# Editing an antibody against a nickel-type superoxide dismutase maturation protease

The target, an Actinomycetota protease or possibly one domain of it: MSRFGTVRVSGQSMAPTFNDGDWLLVWYSSRMQIRVGQLVVLRRPLDSRAEAASLFIKRIAGITGAFITVHGDNKDASTDSRQWGDIPREEIIGRVIGRYHRGKVSE

The starting antibody Fv: VH: EVQLVESGGGLVQPGRSLRLSCTASGFTLSLYFMSWVRQAPGKGLEWVADIFNNEWLNHTEYAESVKGRFTISRDDSKSIVYLQMNSLRTEDTALYYCTRPGVHVLDDGKEGGYDPPVWGKGTTVTVSS VL: DIQMTQSPSSVSASVGDRVTITCRASQSVSFVLNWYQQKPGKAPKLLIYAAPYRASGVPSRFSGSGSGTDFTLTISSLQPEDFASYFCQQGYLNPVTFGGGTKVEME

A model of the two together, with the target as the first chain:
Amino acid sequence: MSRFGTVRVSGQSMAPTFNDGDWLLVWYSSRMQIRVGQLVVLRRPLDSRAEAASLFIKRIAGITGAFITVHGDNKDASTDSRQWGDIPREEIIGRVIGRYHRGKVSE
Amino acid sequence: EVQLVESGGGLVQPGRSLRLSCTASGFTLSLYFMSWVRQAPGKGLEWVADIFNNEWLNHTEYAESVKGRFTISRDDSKSIVYLQMNSLRTEDTALYYCTRPGVHVLDDGKEGGYDPPVWGKGTTVTVSS
Amino acid sequence: DIQMTQSPSSVSASVGDRVTITCRASQSVSFVLNWYQQKPGKAPKLLIYAAPYRASGVPSRFSGSGSGTDFTLTISSLQPEDFASYFCQQGYLNPVTFGGGTKVEME
Repeated sequence: MSRFGTVRVSGQSMAPTFNDGDWLLVWYSSRMQIRVGQLVVLRRPLDSRAEAASLFIKRIAGITGAFITVHGDNKDASTDSRQWGDIPREEIIGRVIGRYHRGKVSE
Repeated sequence: EVQLVESGGGLVQPGRSLRLSCTASGFTLSLYFMSWVRQAPGKGLEWVADIFNNEWLNHTEYAESVKGRFTISRDDSKSIVYLQMNSLRTEDTALYYCTRPGVHVLDDGKEGGYDPPVWGKGTTVTVSS
Repeated sequence: DIQMTQSPSSVSASVGDRVTITCRASQSVSFVLNWYQQKPGKAPKLLIYAAPYRASGVPSRFSGSGSGTDFTLTISSLQPEDFASYFCQQGYLNPVTFGGGTKVEME
């Protein structure tokens, strides 16, 4: 019944909430309730030929009907709704449950 | 290099037991969920069991076909995953793979990726009278 | 559990042929659908992940498509090294499940 997966964070878009090298537990669901403030995994249909994967971790900043506003917690390092505008809710594929392994501290 | 090496397979009679081992090298086993997957002769792949990492108290899940008979376990200090197979049946005959499931790498709009699953070469279990 | 139904079970083809293999899930797996190639005596090799994305080093003649329940692997021009078995795998819900496989044989 459990529908868990793991992901590894690369980059700075969610710093300091999640840092480069962190390992996160994700709960995948097509039928989840969403609320502003939740951390989600998105699959965006950006370019199927040019990109390895189009998965993102963002925080829900707003919900308007079938659309959501999402932000990375590190504004200066995040590409999100500040560039994309609102995005379809169905691009959410999972909810971040938490970090289960802290990555190597860099600097 | 990342490697998984299975051992412990063999020929056994129905009702007997075997214990498979999977030795991991080239990565930190304790970070990963691990799986056993089998392939019966001329058939497709069938998931057998998962074991979560220590953060999830090594939670285990089993396919219905093996539940109650097989036990997956891990020893992260030795970098080994085990599959204890009891009450073996002829339908358990298969090549058994140890696997490390793939992991999505999330990289905010840059080239992220997918760390692909790692498969061992497998160890053969034959259950026959 | 999500059942993966793969077709055809085998196909006889010649070098240069276009080969199409389909995979149907018993319920939505969103985009979390992988394709593997397996040659006799070898471990499976990842070809396609997350529906359309080619794994590193995979030739462009391999392409994946689909989302939700219906997925397709296409080999646009079969090469001698492509005679092998192919199978799909969903990673959306635990337990992960696999298609029954398609053997691509030389005619």

Antibody residues are marked HC (heavy chain) or LC (light chain), and unmarked residues belong to the target. Numbering is sequential along each chain.

The site consists of target strands and neighbouring loops. CDR-H3 pairs its backbone with the strand carrying Arg8 and Ser10, while the other HC loops lie against Trp23, Leu25 and Tyr100. The LC reaches Arg3, Arg43 and the loops around Ser30 and Ala52. However plausible they look, all the structures and binding effects here are predicted, not measured.

## 1. What does HC L106K do?

HC Leu106, in CDR-H3, rests against Val7, Val41, Leu55 and Ile57 and makes backbone hydrogen bonds with Arg8 and Ser10. With lysine, computed binding goes down, and the starting design remains the incumbent. The variant cannot be placed reliably, so its contacts are unknown, but a charge probably suits this nonpolar patch poorly.

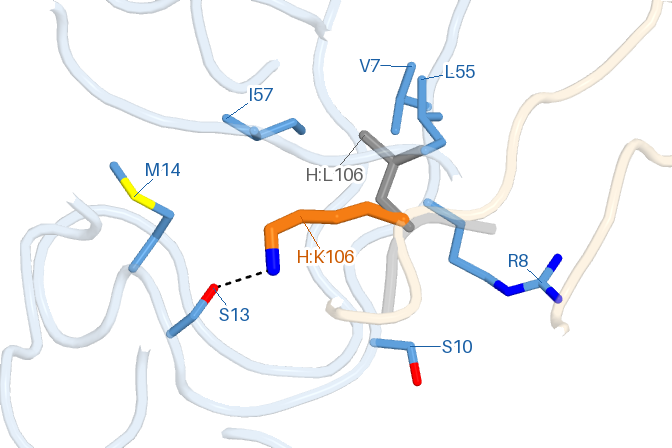
HC L106K, with the old side chain in gray, the new one in orange, and target residues including Val7, Leu55 and Ile57 in blue. Here and below, any dashes link polar atoms that lie close in one sampled model; the text follows the consensus of the predictions, so the two can differ.

## 2. How does LC L93Y fare?

LC Leu93, in CDR-L3, lies against Arg3. The tyrosine variant is predicted to bind better and becomes the incumbent. Tyrosine touches Met1 and hydrogen-bonds to Ser30, while LC Gly91 gains a backbone hydrogen bond to Arg3. These added bonds may explain the gain in this setting.

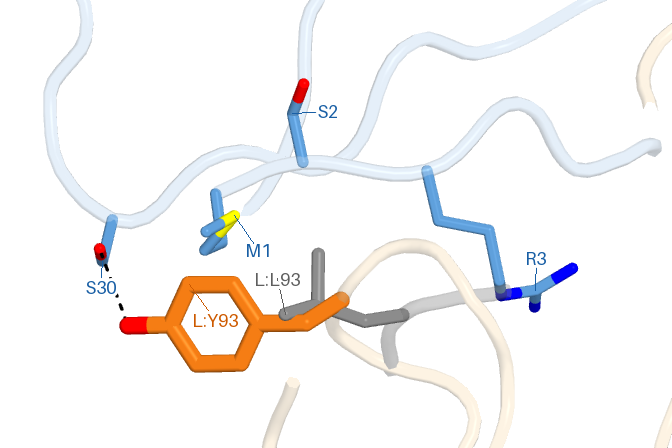
LC L93Y beside Met1, Ser2, Arg3 and Ser30.

## 3. What follows from HC D108R + LC Y93L?

HC Asp108, in CDR-H3, touches Ser13 and Phe56, forms a salt bridge with Lys58 and hydrogen-bonds to the Thr79 backbone. LC Tyr93 contacts Met1 and Ser30. Computed binding is about the same, so neither edit is kept.

The arginine only grazes Ser10 and Ser54, and the leucine meets Met1 and Ser2. HC Asp107 gains a hydrogen bond to Ser13, while CDR-H2 loses packing against Tyr100. Gains and losses may cancel.

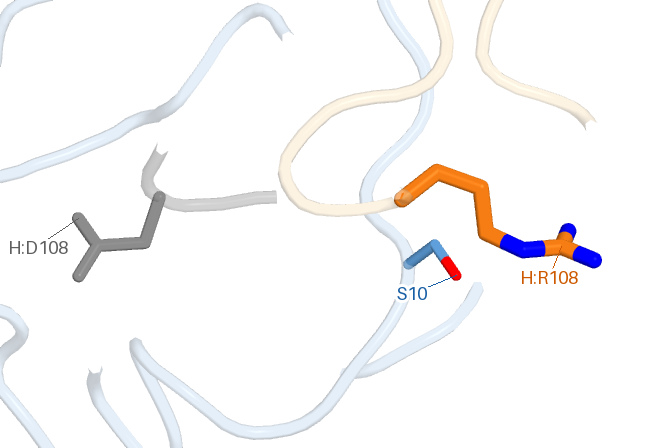
HC D108R near Ser10, with the old binder laid onto the new pose.

## 4. What is the effect of HC H104Q?

HC His104, in CDR-H3, pairs backbone to backbone with Arg8. The modelled interaction hardly changes, and the incumbent stays. Glutamine keeps that bond and adds contact with Leu55. A main-chain bond can probably be supplied equally well by either residue.

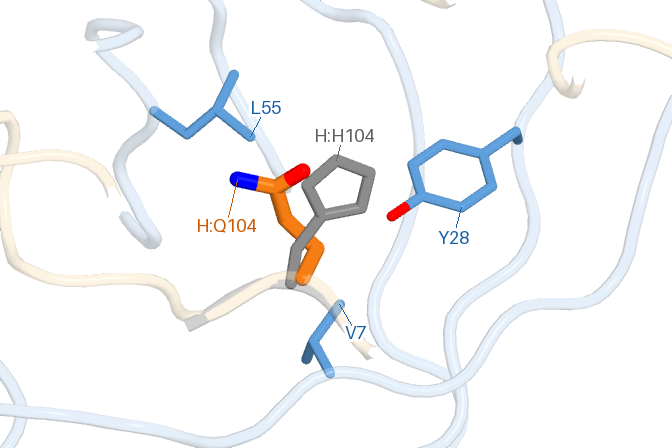
HC H104Q with Val7, Tyr28 and Leu55.

## 5. What happens with LC Y53D?

LC Tyr53, in CDR-L2, lies along Glu51, Ala52 and Ala53 and hydrogen-bonds to the Ala52 backbone. The predicted effect is positive, and the edit is carried forward. Aspartate touches Ala52 and bonds to the Ala53 backbone. A short hydrogen-bond acceptor may fit this loop better than a ring, and nearby Arg43 may favor its charge.

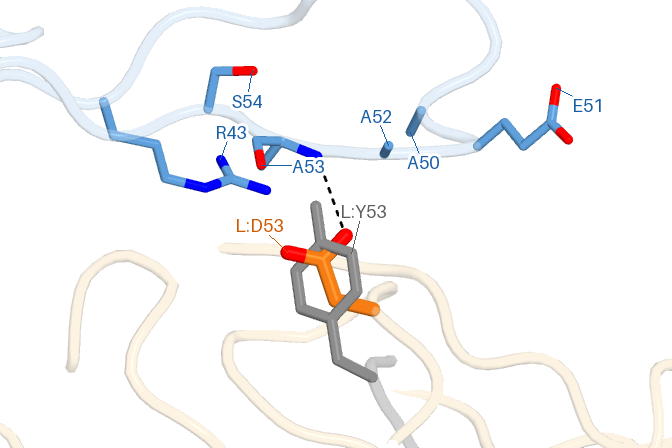
LC Y53D beside Arg43 and the loop from Ala50 to Ser54.

## 6. How does HC D108R + LC G91T fare?

HC Asp108 bonds to Ser13 and the Thr79 backbone and pairs with Lys58. LC Gly91, in CDR-L3, makes a backbone hydrogen bond to Arg3. The modelled interaction gets stronger, and both edits join the incumbent.

Arginine settles against Ser10, and threonine keeps the Arg3 bond. HC Asp107 now touches Phe56 and bonds to Ser13 and the Ile57 backbone, which may offset the lost salt bridge. Neither edit is tested alone, so neither can take the credit.

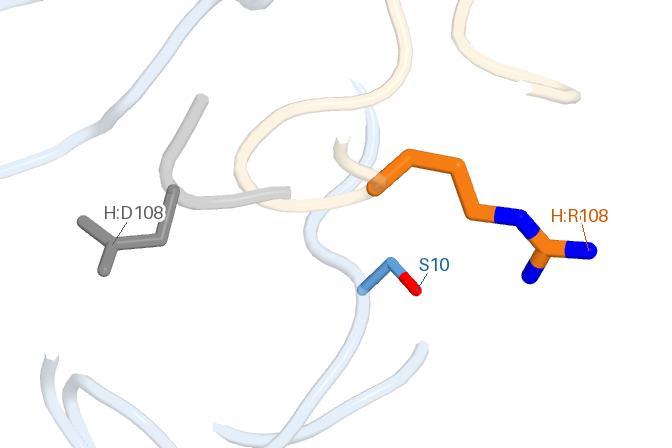
HC D108R beside Ser10, with the old binder superimposed on the new pose.

## 7. What does HC F52N do?

HC Phe52, in CDR-H2, sits against Phe4. The asparagine variant is a poorer predicted binder and is set aside. Asparagine finds no lasting contact, and HC Asp107 loses its hold on Ser13, Leu55 and Phe56. A small polar side chain probably cannot replace the packing between two aromatic rings.

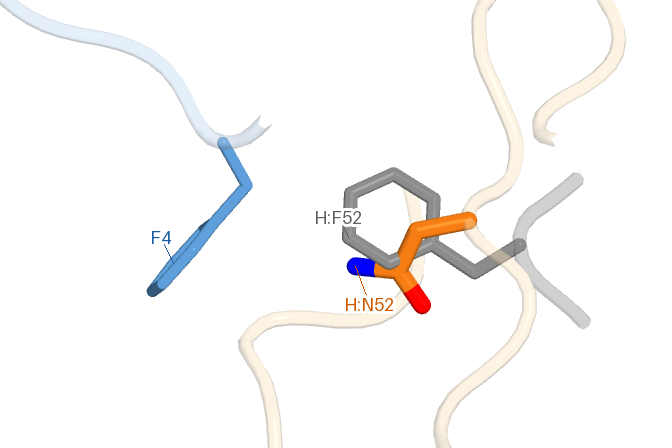
HC F52N next to Phe4.

## 8. What does LC Y93L do on its own?

LC Tyr93 now touches Met1 and Ser2 and bonds to Ser30. Computed binding goes up, so leucine returns to the incumbent. It contacts Met1, Ser2 and Ser29, although LC Tyr92 loses contacts at Ser29 and Ser30.

This reverses step 2. The intervening edits, including nearby LC G91T, may have changed what fits here, but the contacts do not settle why.

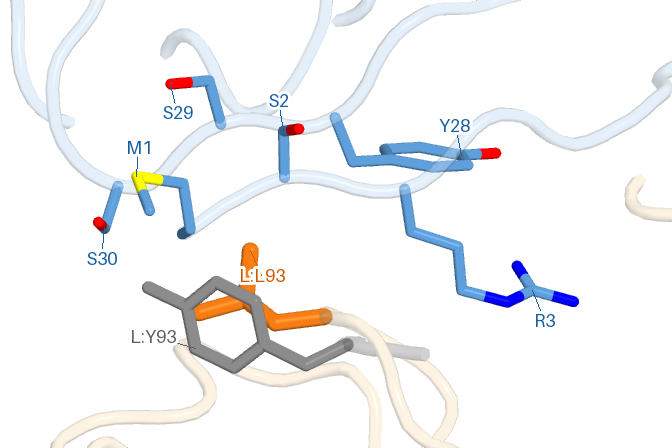
LC Y93L among Met1 to Arg3 and Tyr28 to Ser30.

## 9. What comes of HC V105I?

HC Val105, in CDR-H3, leans on Arg8. The variant is predicted to bind about as well as the incumbent, and valine stays. Isoleucine makes the same contact, so its extra carbon seems to find nothing useful.

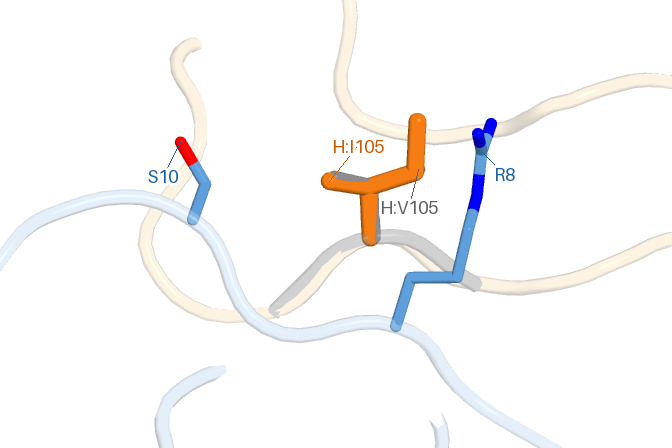
HC V105I with Arg8 and Ser10.

## 10. What happens with HC L106E?

HC Leu106 still sits among Val7, Val41, Leu55 and Ile57. Glutamate makes the modelled interaction far weaker and is rejected. It touches Val9, Phe56 and Ile57 and bonds to the target backbone, but leaves Val7, Val41 and Leu55. HC Leu31 also loses Trp23 and Tyr100. The new bonds probably cannot repay the lost packing and the cost of taking a charge out of water.

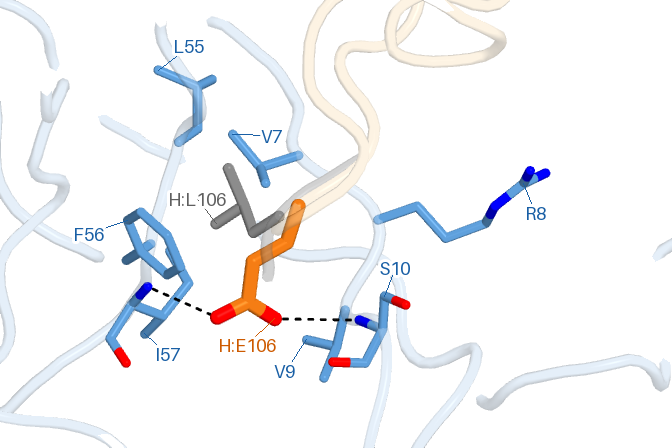
HC L106E with Val7 to Ser10 and Leu55 to Ile57.

## 11. What is the effect of HC D115Q?

HC Asp115, in CDR-H3, forms a salt bridge with Arg8. The predicted effect is negative, and the incumbent stands. Glutamine only brushes Arg8 and Trp23. Although HC Val103 gains contact with Arg8, that apparently does not replace the charge pair.

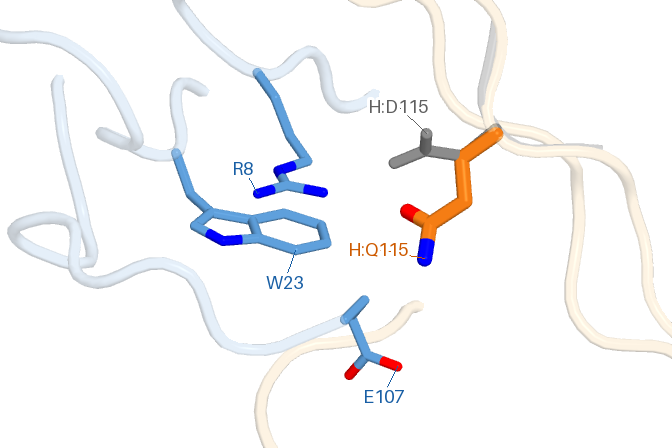
HC D115Q near the target's Arg8, Trp23 and Glu107.

## 12. What follows from HC L31K + HC L106A?

HC Leu31, in CDR-H1, touches Trp23 and His101 and bonds through its backbone to Tyr100. HC Leu106 covers its nonpolar patch. The double variant is predicted to bind worse, and both edits are dropped.

Lysine keeps His101 and forms a salt bridge with the target's Glu107. Alanine keeps both backbone bonds but packs against Ile57 alone. Lost nonpolar contact is a likely cause, though the two edits cannot be separated.

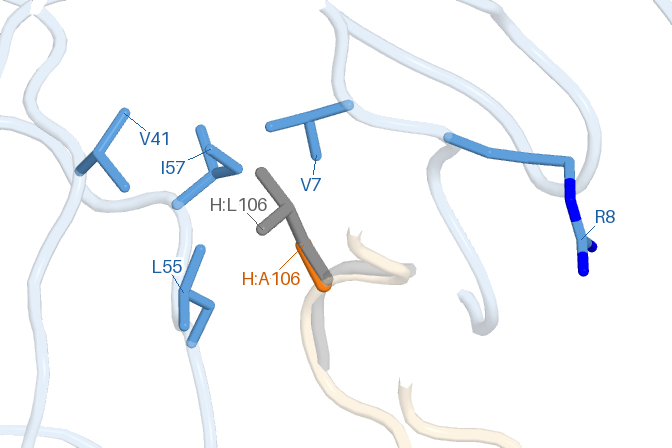
HC L106A with Val7, Arg8, Val41, Leu55 and Ile57.

## 13. How does HC Y32H fare?

HC Tyr32, in CDR-H1, rests against Trp23. Computed binding goes down sharply, so tyrosine stays. Histidine still touches Trp23, but neighbouring HC Leu31 no longer does. A smaller, more polar ring may cover the tryptophan less well, though these modest changes do not fully explain so large a loss.

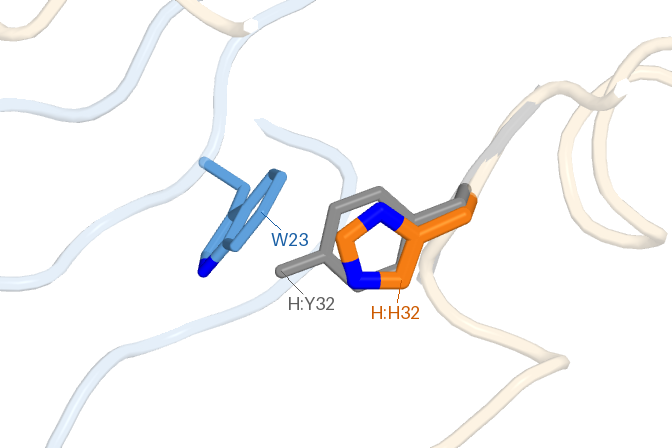
HC Y32H against Trp23.

## 14. What does LC P52S do?

LC Pro52, in CDR-L2, touches the target's Ala52. The serine variant is a better predicted binder and becomes the incumbent. Serine hydrogen-bonds to Arg43, while HC Lys110 gains contact with Ser48 and bonds to the backbones of Asp47 and Arg49. The gain may come from the new hydroxyl, from a less constrained loop, or from both.

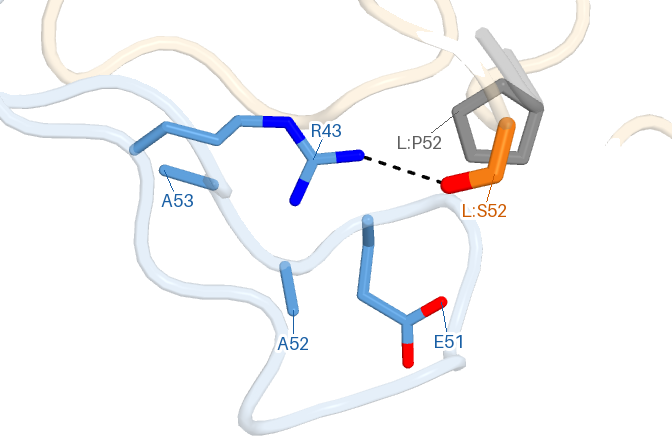
LC P52S with Arg43, Glu51, Ala52 and Ala53.

## 15. What comes of HC L106Y?

HC Leu106 retains its contacts with Val7, Val41, Leu55 and Ile57. With tyrosine the design is predicted to bind far worse, and leucine stays. Tyrosine preserves the backbone pairing and bonds to Ser13, Lys58 and the Ile57 backbone, but gives up Val7 and Val41. HC Asp107 and HC Arg108 also lose contacts. The ring is probably too bulky for the space that leucine fills.

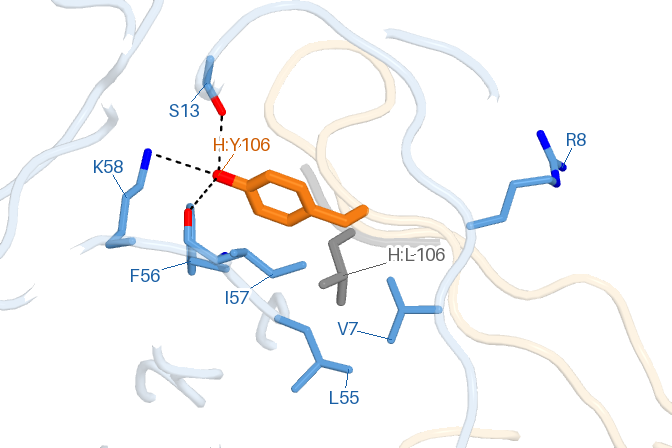
HC L106Y with Val7, Arg8, Ser13 and Leu55 to Lys58.

## 16. What happens with HC D107P?

HC Asp107, in CDR-H3, bonds to Ser13, touches Phe56 and pairs its backbone with Leu55. The predicted effect is strongly negative, and the edit is discarded. Proline touches Ser10 and Phe56 but makes neither bond, and the Leu55 pairing shifts to HC Arg108. Lacking both a backbone NH and a polar side chain, proline probably forces the loop to rearrange.

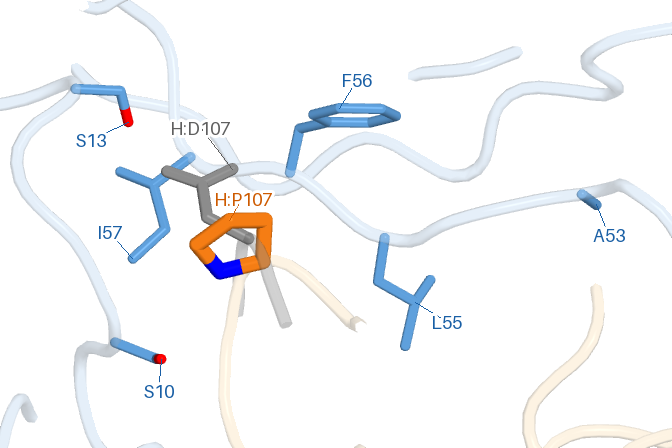
HC D107P near Ser10, Ser13, Leu55 and Phe56.

## 17. What is the effect of HC D115Y?

HC Asp115 still holds its salt bridge with Arg8. The modelled interaction gets much weaker, leaving the incumbent in place. Tyrosine hydrogen-bonds to Arg8 and lies against it and Trp23, while HC Val105 loses its Arg8 contact. As with glutamine, the missing charge is a likely cause, and the ring's bulk may add to the cost.

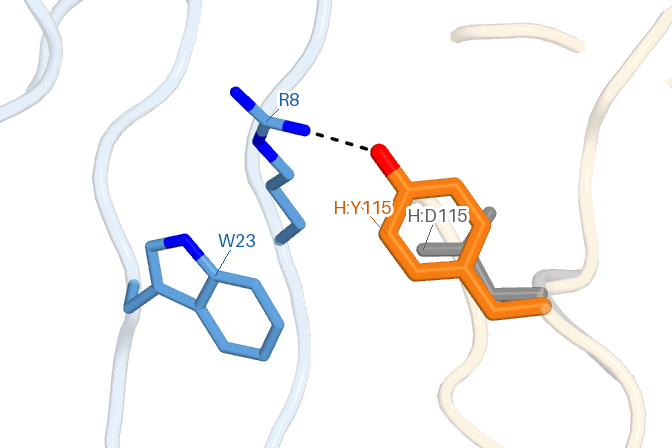
HC D115Y beside Arg8 and Trp23.

## The final design

The best design is the incumbent from step 14, a far better predicted binder than the start, with a confidently modelled interface. It carries HC D108R + LC P52S + LC Y53D + LC G91T, and LC Leu93 ends as it began.

Its sequence: VH: EVQLVESGGGLVQPGRSLRLSCTASGFTLSLYFMSWVRQAPGKGLEWVADIFNNEWLNHTEYAESVKGRFTISRDDSKSIVYLQMNSLRTEDTALYYCTRPGVHVLDRGKEGGYDPPVWGKGTTVTVSS VL: DIQMTQSPSSVSASVGDRVTITCRASQSVSFVLNWYQQKPGKAPKLLIYAASDRASGVPSRFSGSGSGTDFTLTISSLQPEDFASYFCQQTYLNPVTFGGGTKVEME

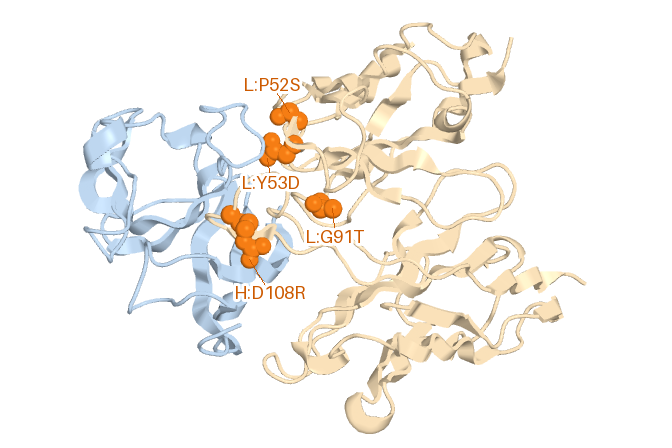
The whole final complex, with the target in pale blue, the binder in pale orange and the side chains that differ from the start as orange spheres.

## What this target wants from a binder

The predictions favor a CDR-H3 that pairs its backbone with Arg8, Ser10 and Leu55 and sets a medium-sized nonpolar side chain against Val7, Val41, Leu55 and Ile57. HC Leu106 fills that role better than any replacement tried. They also favor a negative charge at HC 115 facing Arg8, and aspartate over proline at HC 107. Aromatic packing appears to matter too, with HC Tyr32 on Trp23 and HC Phe52 on Phe4.

Near Arg43, the predictions favor small polar residues: in the final model, LC Ser52 hydrogen-bonds to it and LC Asp53 forms a salt bridge with it. HC Arg108 and LC Thr91 are supported only as a pair. HC 104 and HC 105 each tolerate a conservative edit, and the preference at LC 93 seems to depend on its surroundings.

The changes to avoid, by these predictions, are charge or bulk at HC 106, proline at HC 107, a neutral residue at HC 115, and smaller, more polar side chains at HC 32 and HC 52. Extra hydrogen bonds do not rescue computed binding when they come at the expense of the nonpolar patch or the Arg8 salt bridge.